A Minibinder for Ribosomal RNA Large Subunit Methyltransferase H

The starting design was a 67-residue minibinder that lay against ribosomal RNA large subunit methyltransferase H from Pseudobdellovibrionaceae, mainly through its second and third helices. All structures and binding effects described here were computed, and none was measured.

Target sequence: MKAVLFDFKTAKEEWFDHAVATYTKKLNPYIPFEVISLKSSKSDRDDALSKKKQESEDLLKKITNDDYVILFDEKGKDLDSIQFSKQIEAAQMSGKKRLVFIIGGAFGVSDEVKNRAQLKVSLSKMVMNHLVAETVALEQIYRGFTIIKRIPYHNI

Starting binder sequence: GRARLERLARRIAAAAKQLMRDYPDSGDTAEDFIIHVMITPAPSEVARMTNAELSLLFELSKAEVAQ

Folding the sequences together gives this model.
Amino acid sequence: MKAVLFDFKTAKEEWFDHAVATYTKKLNPYIPFEVISLKSSKSDRDDALSKKKQESEDLLKKITNDDYVILFDEKGKDLDSIQFSKQIEAAQMSGKKRLVFIIGGAFGVSDEVKNRAQLKVSLSKMVMNHLVAETVALEQIYRGFTIIKRIPYHNI
Amino acid sequence: GRARLERLARRIAAAAKQLMRDYPDSGDTAEDFIIHVMITPAPSEVARMTNAELSLLFELSKAEVAQ
Repeated sequence: MKAVLFDFKTAKEEWFDHAVATYTKKLNPYIPFEVISLKSSKSDRDDALSKKKQESEDLLKKITNDDYVILFDEKGKDLDSIQFSKQIEAAQMSGKKRLVFIIGGAFGVSDEVKNRAQLKVSLSKMVMNHLVAETVALEQIYRGFTIIKRIPYHNI
Repeated sequence: GRARLERLARRIAAAAKQLMRDYPDSGDTAEDFIIHVMITPAPSEVARMTNAELSLLFELSKAEVAQ
């Protein structure tokens, strides 16, 4: 099984690019992992709903029946790290070929994306800077795999 | 303001230095521990910062660790 995180094209910040590289490096010994950035909606004239629809359609084109989909969503389940690791294990036992994590763009995701997800998980109930939210997601994914592999990281 | 970021950077650097001492064999750099501290114990402190503020905070935290 391999894993991917889909995000939408974000601002270029050196600390964030470093964080993505680090978590990708740390995850690859446990599962082949990459972050795939999709393009944000290009039109300045589009309203938020049109941008959300286009981004969600583009995302759904990247997802197949062989994917187990976990969506980071503010209204998702509030899981601790142990509970999240058990959900990752369930995904690995599903017979799916790819574990797909999704973090939506600034406009969120469509109901179709939400309905496609086998699991919706909340990172926080508060509003977060998008780069912080994605870094938290990467940390939680990495921590989940360290718990599964019984590596003494979770206690940091 | 900048003074607030400087105070937070000193706290982040102190915590990152402690992690470096506690986990010397982790393979993590100072930058890795700084990022971890920024987003793990209290992400609420950074959650609403602008991209510019976060970049400055990271640079200030690196400078504090180097001292």

On the binder's second helix, E31, D32 and I35 met the target helix bearing W15, H18, A19 and T22, while I39 rested on target T135, V136 and E139. The backbone of binder A47 and M49 and the side chain of binder N51 hydrogen-bonded to target N129. From the third helix, L54 and F58 leaned on target W15, and at the edge of the site binder D28 formed a salt bridge with target K26. Each new design added swaps to the best binder so far, called the incumbent.

From what the model said, H36F/I39V/S44E/M49L likely enhanced binding. In the binder's second helix, H36 had touched only target I156, whereas F36 also reached E139 and Y153. The smaller V39 kept target T135 and V136 but let go of E139. Binder E44 lay on target M126 as the serine had, and L49 preserved the backbone hydrogen bond to target N129. The broader packing of the phenyl ring was a plausible source of the gain, although no swap was tested separately. All four were carried forward.

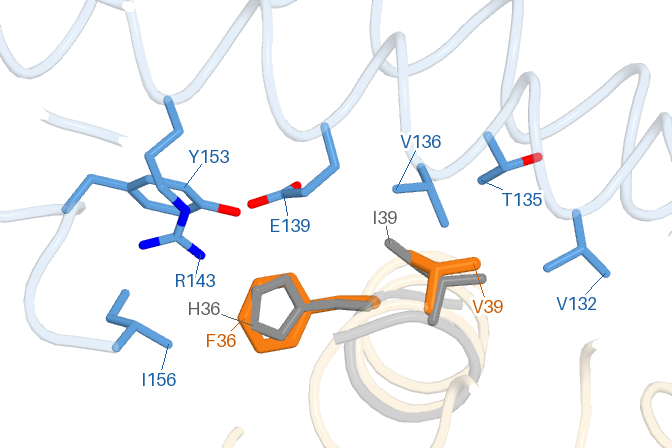
I39V and H36F near target T135, V136, E139, Y153 and I156, with old side chains in gray, new ones in orange and target residues in blue. Each close-up shows one of several predicted models, with close polar atoms joined by dashes; some don't hold up in repeat predictions, and the text doesn't count them.

With Y23F/A47L, the predicted association of binder and target seemed to hold. Binder residue 23, in a loop, rested on target I156 with or without its hydroxyl. At the end of the second helix, L47 touched target M126 and M128 and kept the backbone bond to N129, just as alanine had. The extra carbons found no new partner, and the incumbent stayed.

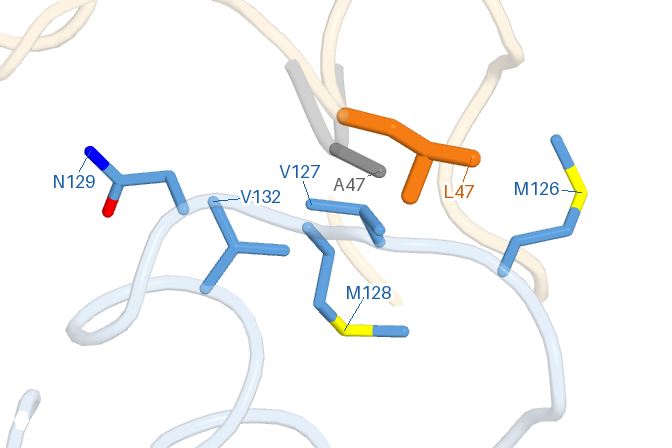
A47L beside the target segment from M126 to N129.

Taken alone, the E44M variant was expected to bind about as tightly as the incumbent. Both side chains at this second-helix position lay against target M126. Pairing one methionine with another might have looked attractive, but the result suggested that this contact was indifferent to the choice between a long acid and a long nonpolar chain. E44 was retained.

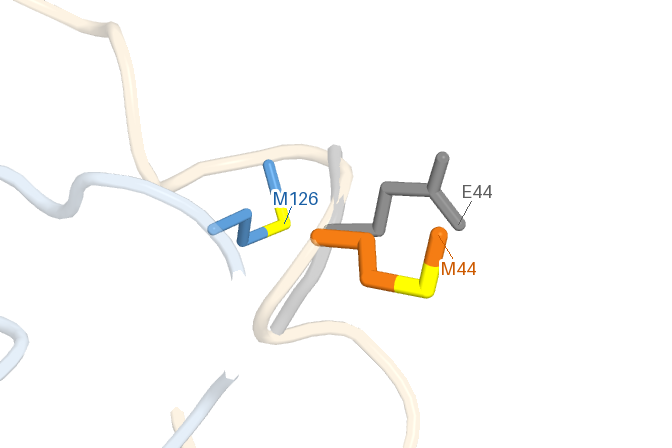
E44M next to target M126.

M38W improved predicted binding. The methionine in the binder's second helix had already touched target W15, and the tryptophan met the same partner with a broad, rigid ring. Binder V39 also picked up a contact with target E139. An indole offers more flat surface than methionine and has less flexibility to lose on binding, which probably suited this aromatic patch. The design became the incumbent.

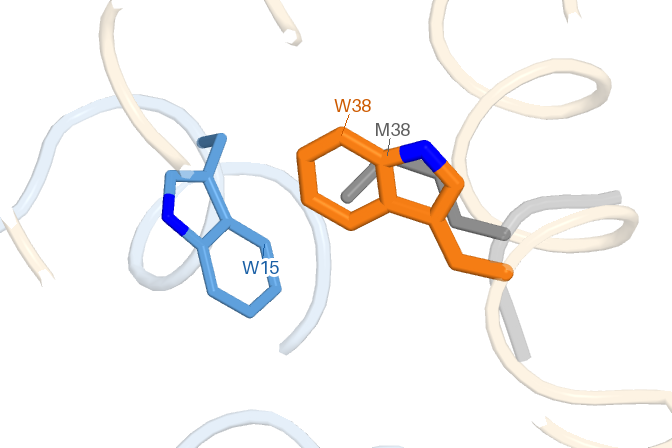
M38W against target W15.

In the model, D28E/T29L/L54F/S55T likely diminished binding by a wide margin. In the binder's loop, E28 kept the salt bridge to target K26, and residue 29 still only grazed H18. In the third helix, F54 had the same target partners as leucine, namely W15, N129 and V132, while T55 gained a hydrogen bond to E13. Binder D32, however, no longer packed against target T22. Crowding by the larger ring at 54 was conceivable, but the contacts did not identify a culprit. The swaps were dropped.

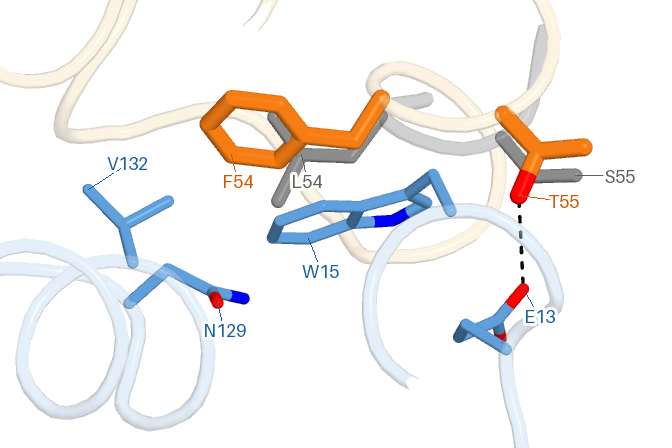
L54F and S55T among target E13, W15, N129 and V132.

With N51T, the modelled association seemed to deteriorate. Near the start of the binder's third helix, threonine still hydrogen-bonded to target N129 and even added a contact with E13. The contacts therefore did not explain the loss, though the asparagine amide may have offered better geometry than a short, branched alcohol. N51 stayed.

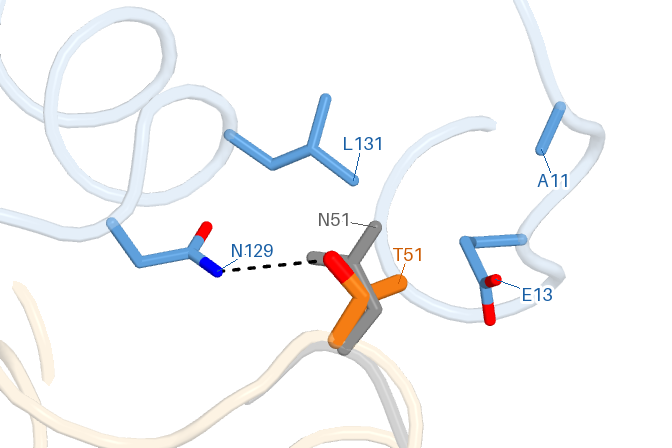
N51T near target E13, N129 and L131.

The L49Y/E59G variant was predicted to bind less tightly than the incumbent. Y49, in the binder's loop, kept the backbone bond to target N129. G59 removed a like-charge approach to target E14, and binder P43 and V46 gained contacts with target V136 and V132, respectively. These changes looked harmless or helpful, so the cost may have lain within the binder, since glycine tends to destabilize a helix. Neither swap was kept.

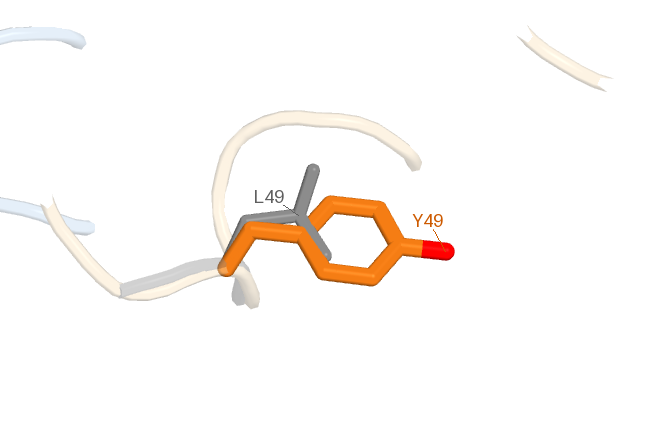
L49Y, with no target residue close enough to be drawn.

E31D/F36W/V46I/T50Q greatly weakened predicted binding. In the binder's second helix, the shorter D31 still touched target H18. F36 had packed against target E139, Y153, H154 and I156, whereas W36 hydrogen-bonded to E139 and Y153 and packed only on I156. Binder I46 lost the valine's slight contact with target V132, and loop residue 50 remained at the fringe of target N129. New hydrogen bonds thus did not guarantee a better design, although the blame could not be assigned to one swap. The incumbent stood.

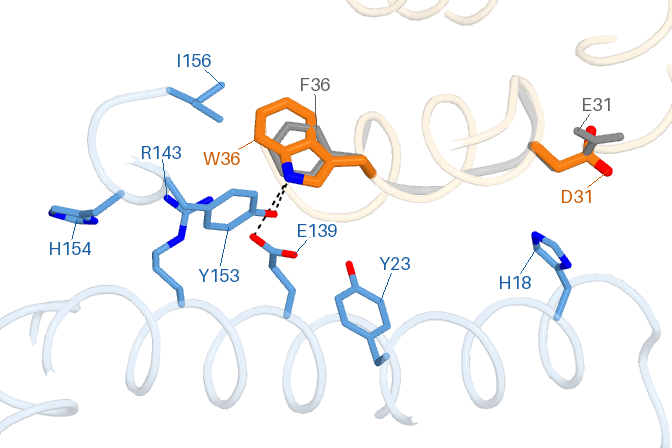
F36W and E31D with target H18, E139, Y153, H154 and I156.

According to the model, T50Y likely diminished binding severely. The threonine had only brushed target N129, yet with tyrosine the binder could not be placed on the target with confidence. Residue 50 sat in the loop between binder L49 and N51, both bonded to target N129, so a bulky ring may have disturbed the turn that positioned them. Without a reliable structure this remained a conjecture, and T50 was kept.

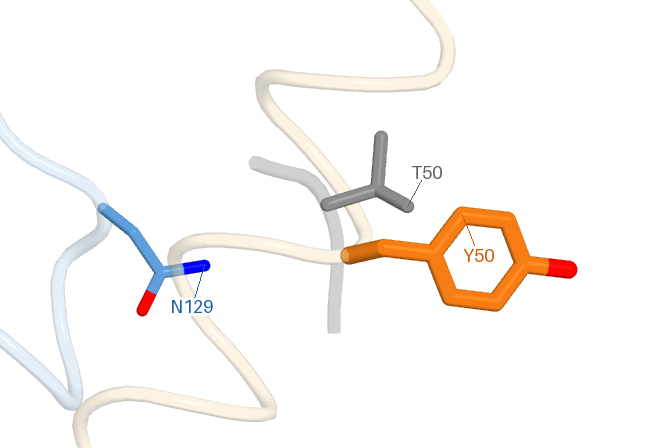
T50Y near target N129, with the variant laid onto the earlier design's pose.

With Y23T/E31T/T40V/N51M, the computed association seemed to deteriorate sharply. Binder T23 gave up the tyrosine's contact with target H154, T31 stayed on target H18, and V40 made only glancing contacts with target E139, R143 and I156. Binder M51 lay against target E13 and L131 but made no hydrogen bond to N129, and the backbone bond from binder L49 to that residue vanished too. Loosening this polar anchor was a reasonable explanation, though the other swaps may have contributed. None was adopted.

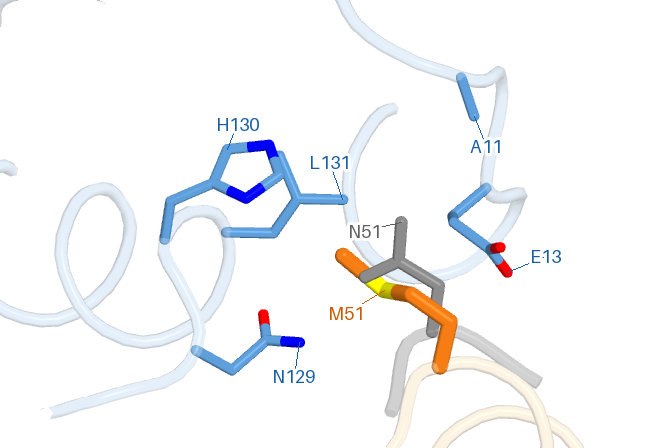
N51M among target E13, N129, H130 and L131.

Taken alone, the E31L variant was expected to bind far less tightly than the incumbent. Leucine touched target H18 just as glutamate had, so the loss did not show in the contacts. A carboxylate at this point on the binder's second helix may have complemented the polar, sometimes positively charged histidine in a way that hydrocarbon could not. Glutamate remained.

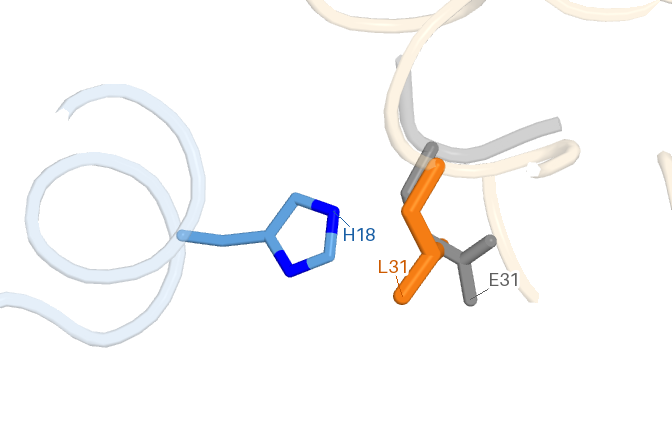
E31L beside target H18.

A42L/L49I markedly weakened modelled binding. In the binder's second helix, A42 had sat just within reach of target M126, M128, V132 and V136. Leucine, far from filling that space, made no lasting contact. I49 lost the loop's backbone bond to target N129, although binder V46 settled on target V132. The larger residue at 42 may have displaced the helix, but its effect could not be separated from that of I49. Both were discarded.

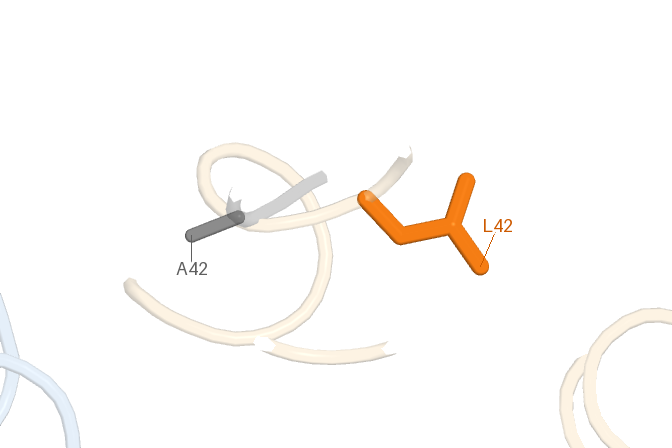
A42L, with the old binder laid onto the new pose and no target residue close enough to be drawn.

From what the model said, A42S/E44D/L49I/F58T likely diminished binding greatly. Binder S42 lost the alanine's light contacts, and the shorter D44 no longer reached target M126. This time I49 kept its backbone bond to target N129, so isoleucine did not invariably break it. In the third helix, T58 still touched target W15, but with much less surface than a phenyl ring could offer. Thinner nonpolar packing at several places probably added up, and the incumbent was unchanged.

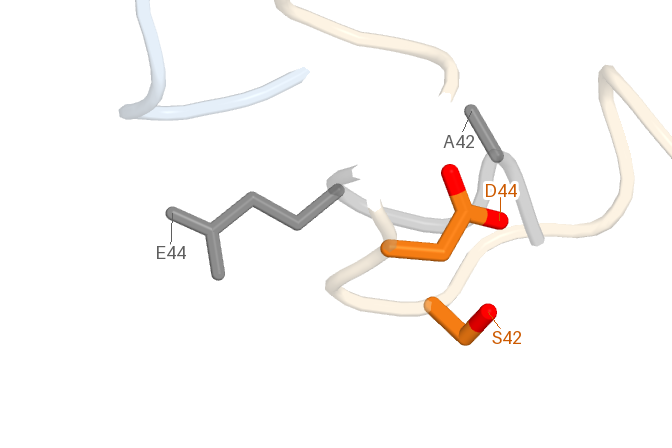
A42S and E44D, with the old binder laid onto the new pose and no target residue close enough to be drawn.

With P41K/F58W, the predicted association seemed to improve. P41, in the binder's second helix, had made no lasting contact, whereas lysine hydrogen-bonded to the backbone of target I156. Binder W58 spanned target W15 and H18, where phenylalanine had met only W15. In addition, binder I35 and V46 gained packing on target W15 and V132, respectively, and binder K62 formed a salt bridge with target E14. The wider ring, the new bond and the removal of a proline from a helix could each have helped. Both swaps entered the incumbent.

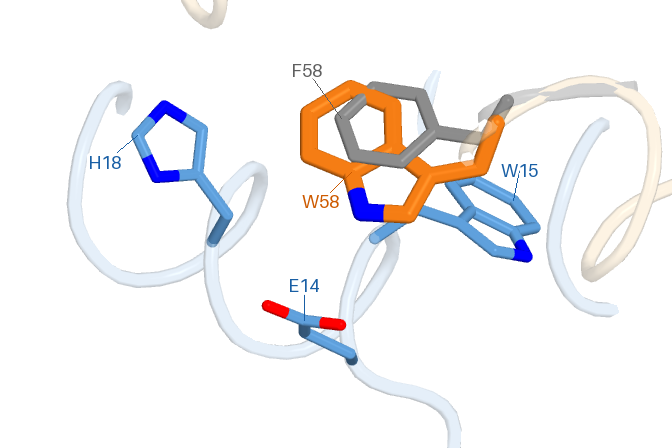
F58W with target E14, W15 and H18.

The A47G/R48Q variant was predicted to bind about as tightly as the incumbent. At the end of the binder's second helix, glycine lost the contact with target M128 but preserved the backbone bond to N129. Q48 exchanged the arginine's packing on target M126 for a hydrogen bond to the V127 backbone. Since glycine, alanine and leucine had all been tolerated at 47, its main chain appeared to matter more than its side chain. The incumbent was retained.

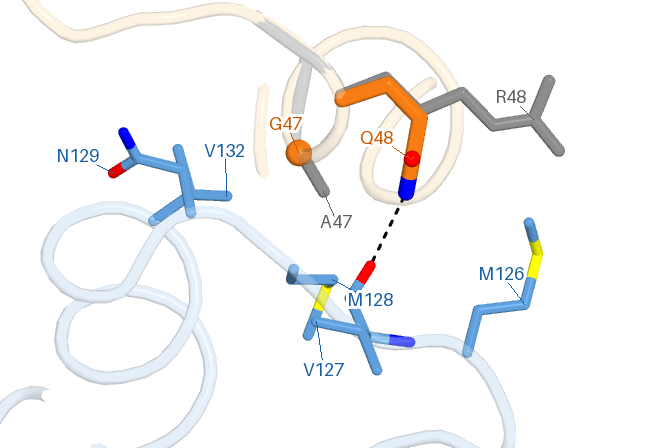
A47G and R48Q along target M126, V127, M128 and N129.

D28N/E31Y/F36L/K62S weakened computed binding. Binder N28 reduced the salt bridge with target K26 to a hydrogen bond, and Y31 scarcely reached target H18. L36 kept target E139 but lost Y153 and I156. S62 gave up the salt bridge to target E14, although the like-charge approach of binder E59 to E14 also disappeared. Each swap thinned an existing interaction, so the cost may have been shared, and none was kept.

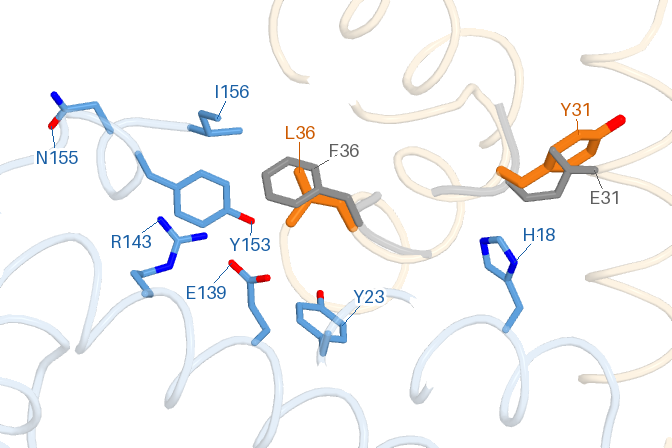
F36L and E31Y near target H18, E139, Y153 and I156.

In the model, V39P/S55N likely diminished binding severely. No trustworthy bound arrangement emerged. Binder V39 had rested on target T135, V136 and E139, while S55 had only skimmed target E13 and W15. Proline lacks the amide hydrogen needed within a helix and was the stronger suspect, but it was not tested alone. The swaps were set aside.

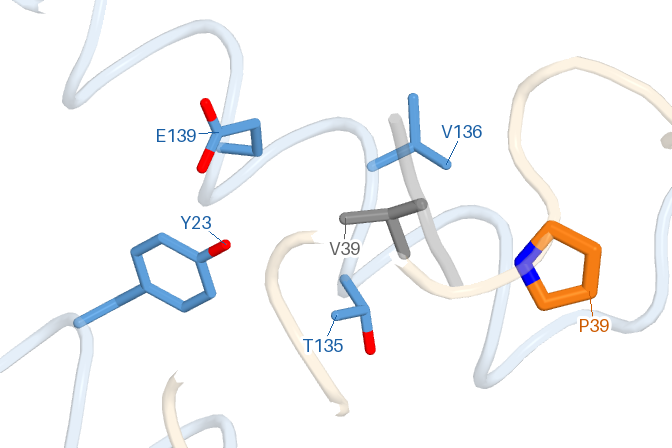
V39P near target T135, V136 and E139, with the variant laid onto the earlier design's pose.

With V39Y/W58L, the predicted association seemed to deteriorate drastically. Again the binder's placement was too uncertain for new contacts to be read. Tyrosine may have been too large for the site against target T135 and V136, which had accepted isoleucine and valine, while leucine removed the ring that had covered target W15 and H18. The incumbent stayed.

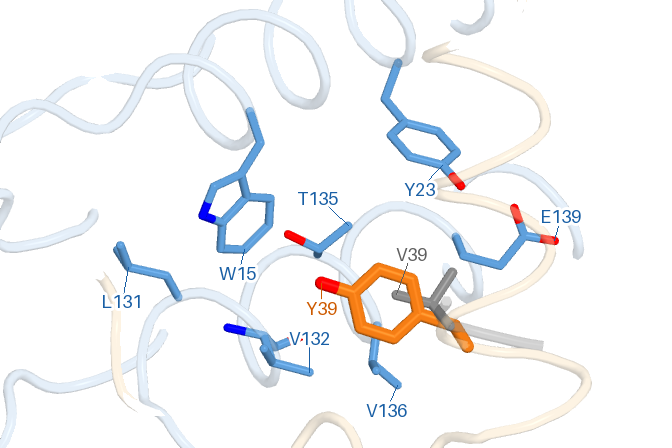
V39Y near target V132, T135, V136 and E139, with the variant laid onto the earlier design's pose.

The best design overall carried H36F/M38W/I39V/P41K/S44E/M49L/F58W. It was predicted to bind far better than the starting design, and its interface was modelled with confidence.

Final binder sequence: GRARLERLARRIAAAAKQLMRDYPDSGDTAEDFIIFVWVTKAPEEVARLTNAELSLLWELSKAEVAQ

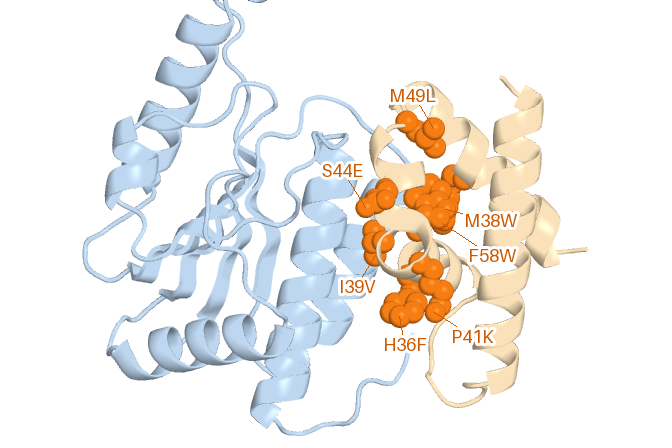
The final complex, with the target in pale blue, the binder in pale orange and the side chains that differ from the start as orange spheres.

The predictions favored a binder that surrounded target W15 with nonpolar surface, using tryptophans at 38 and 58 alongside I35 and L54. Only W38 was shown to help in isolation. They also favored phenylalanine at binder 36 against target E139, Y153 and I156, a compact aliphatic residue at 39 against target T135 and V136, and alanine at 42. The preferred polar framework held target N129 through the binder backbone at 47 and 49 and through asparagine at 51, with threonine at 50 between them. Binder E31 faced target H18, and D32 bonded to target H18 and T22. Around the rim, binder D28, K41 and K62 paired with target K26, the I156 backbone and E14, respectively.

Binder positions 44, 47 and 48 allowed some variety without predicted gain. The clearest swaps to avoid were leucine at 31, tyrosine at 50 and, less severely, threonine at 51. On the weaker evidence of combined swaps, the predictions also disfavored proline or a large ring at 39, leucine or serine at 42, and loss of the aromatic side chain at 36 or 58.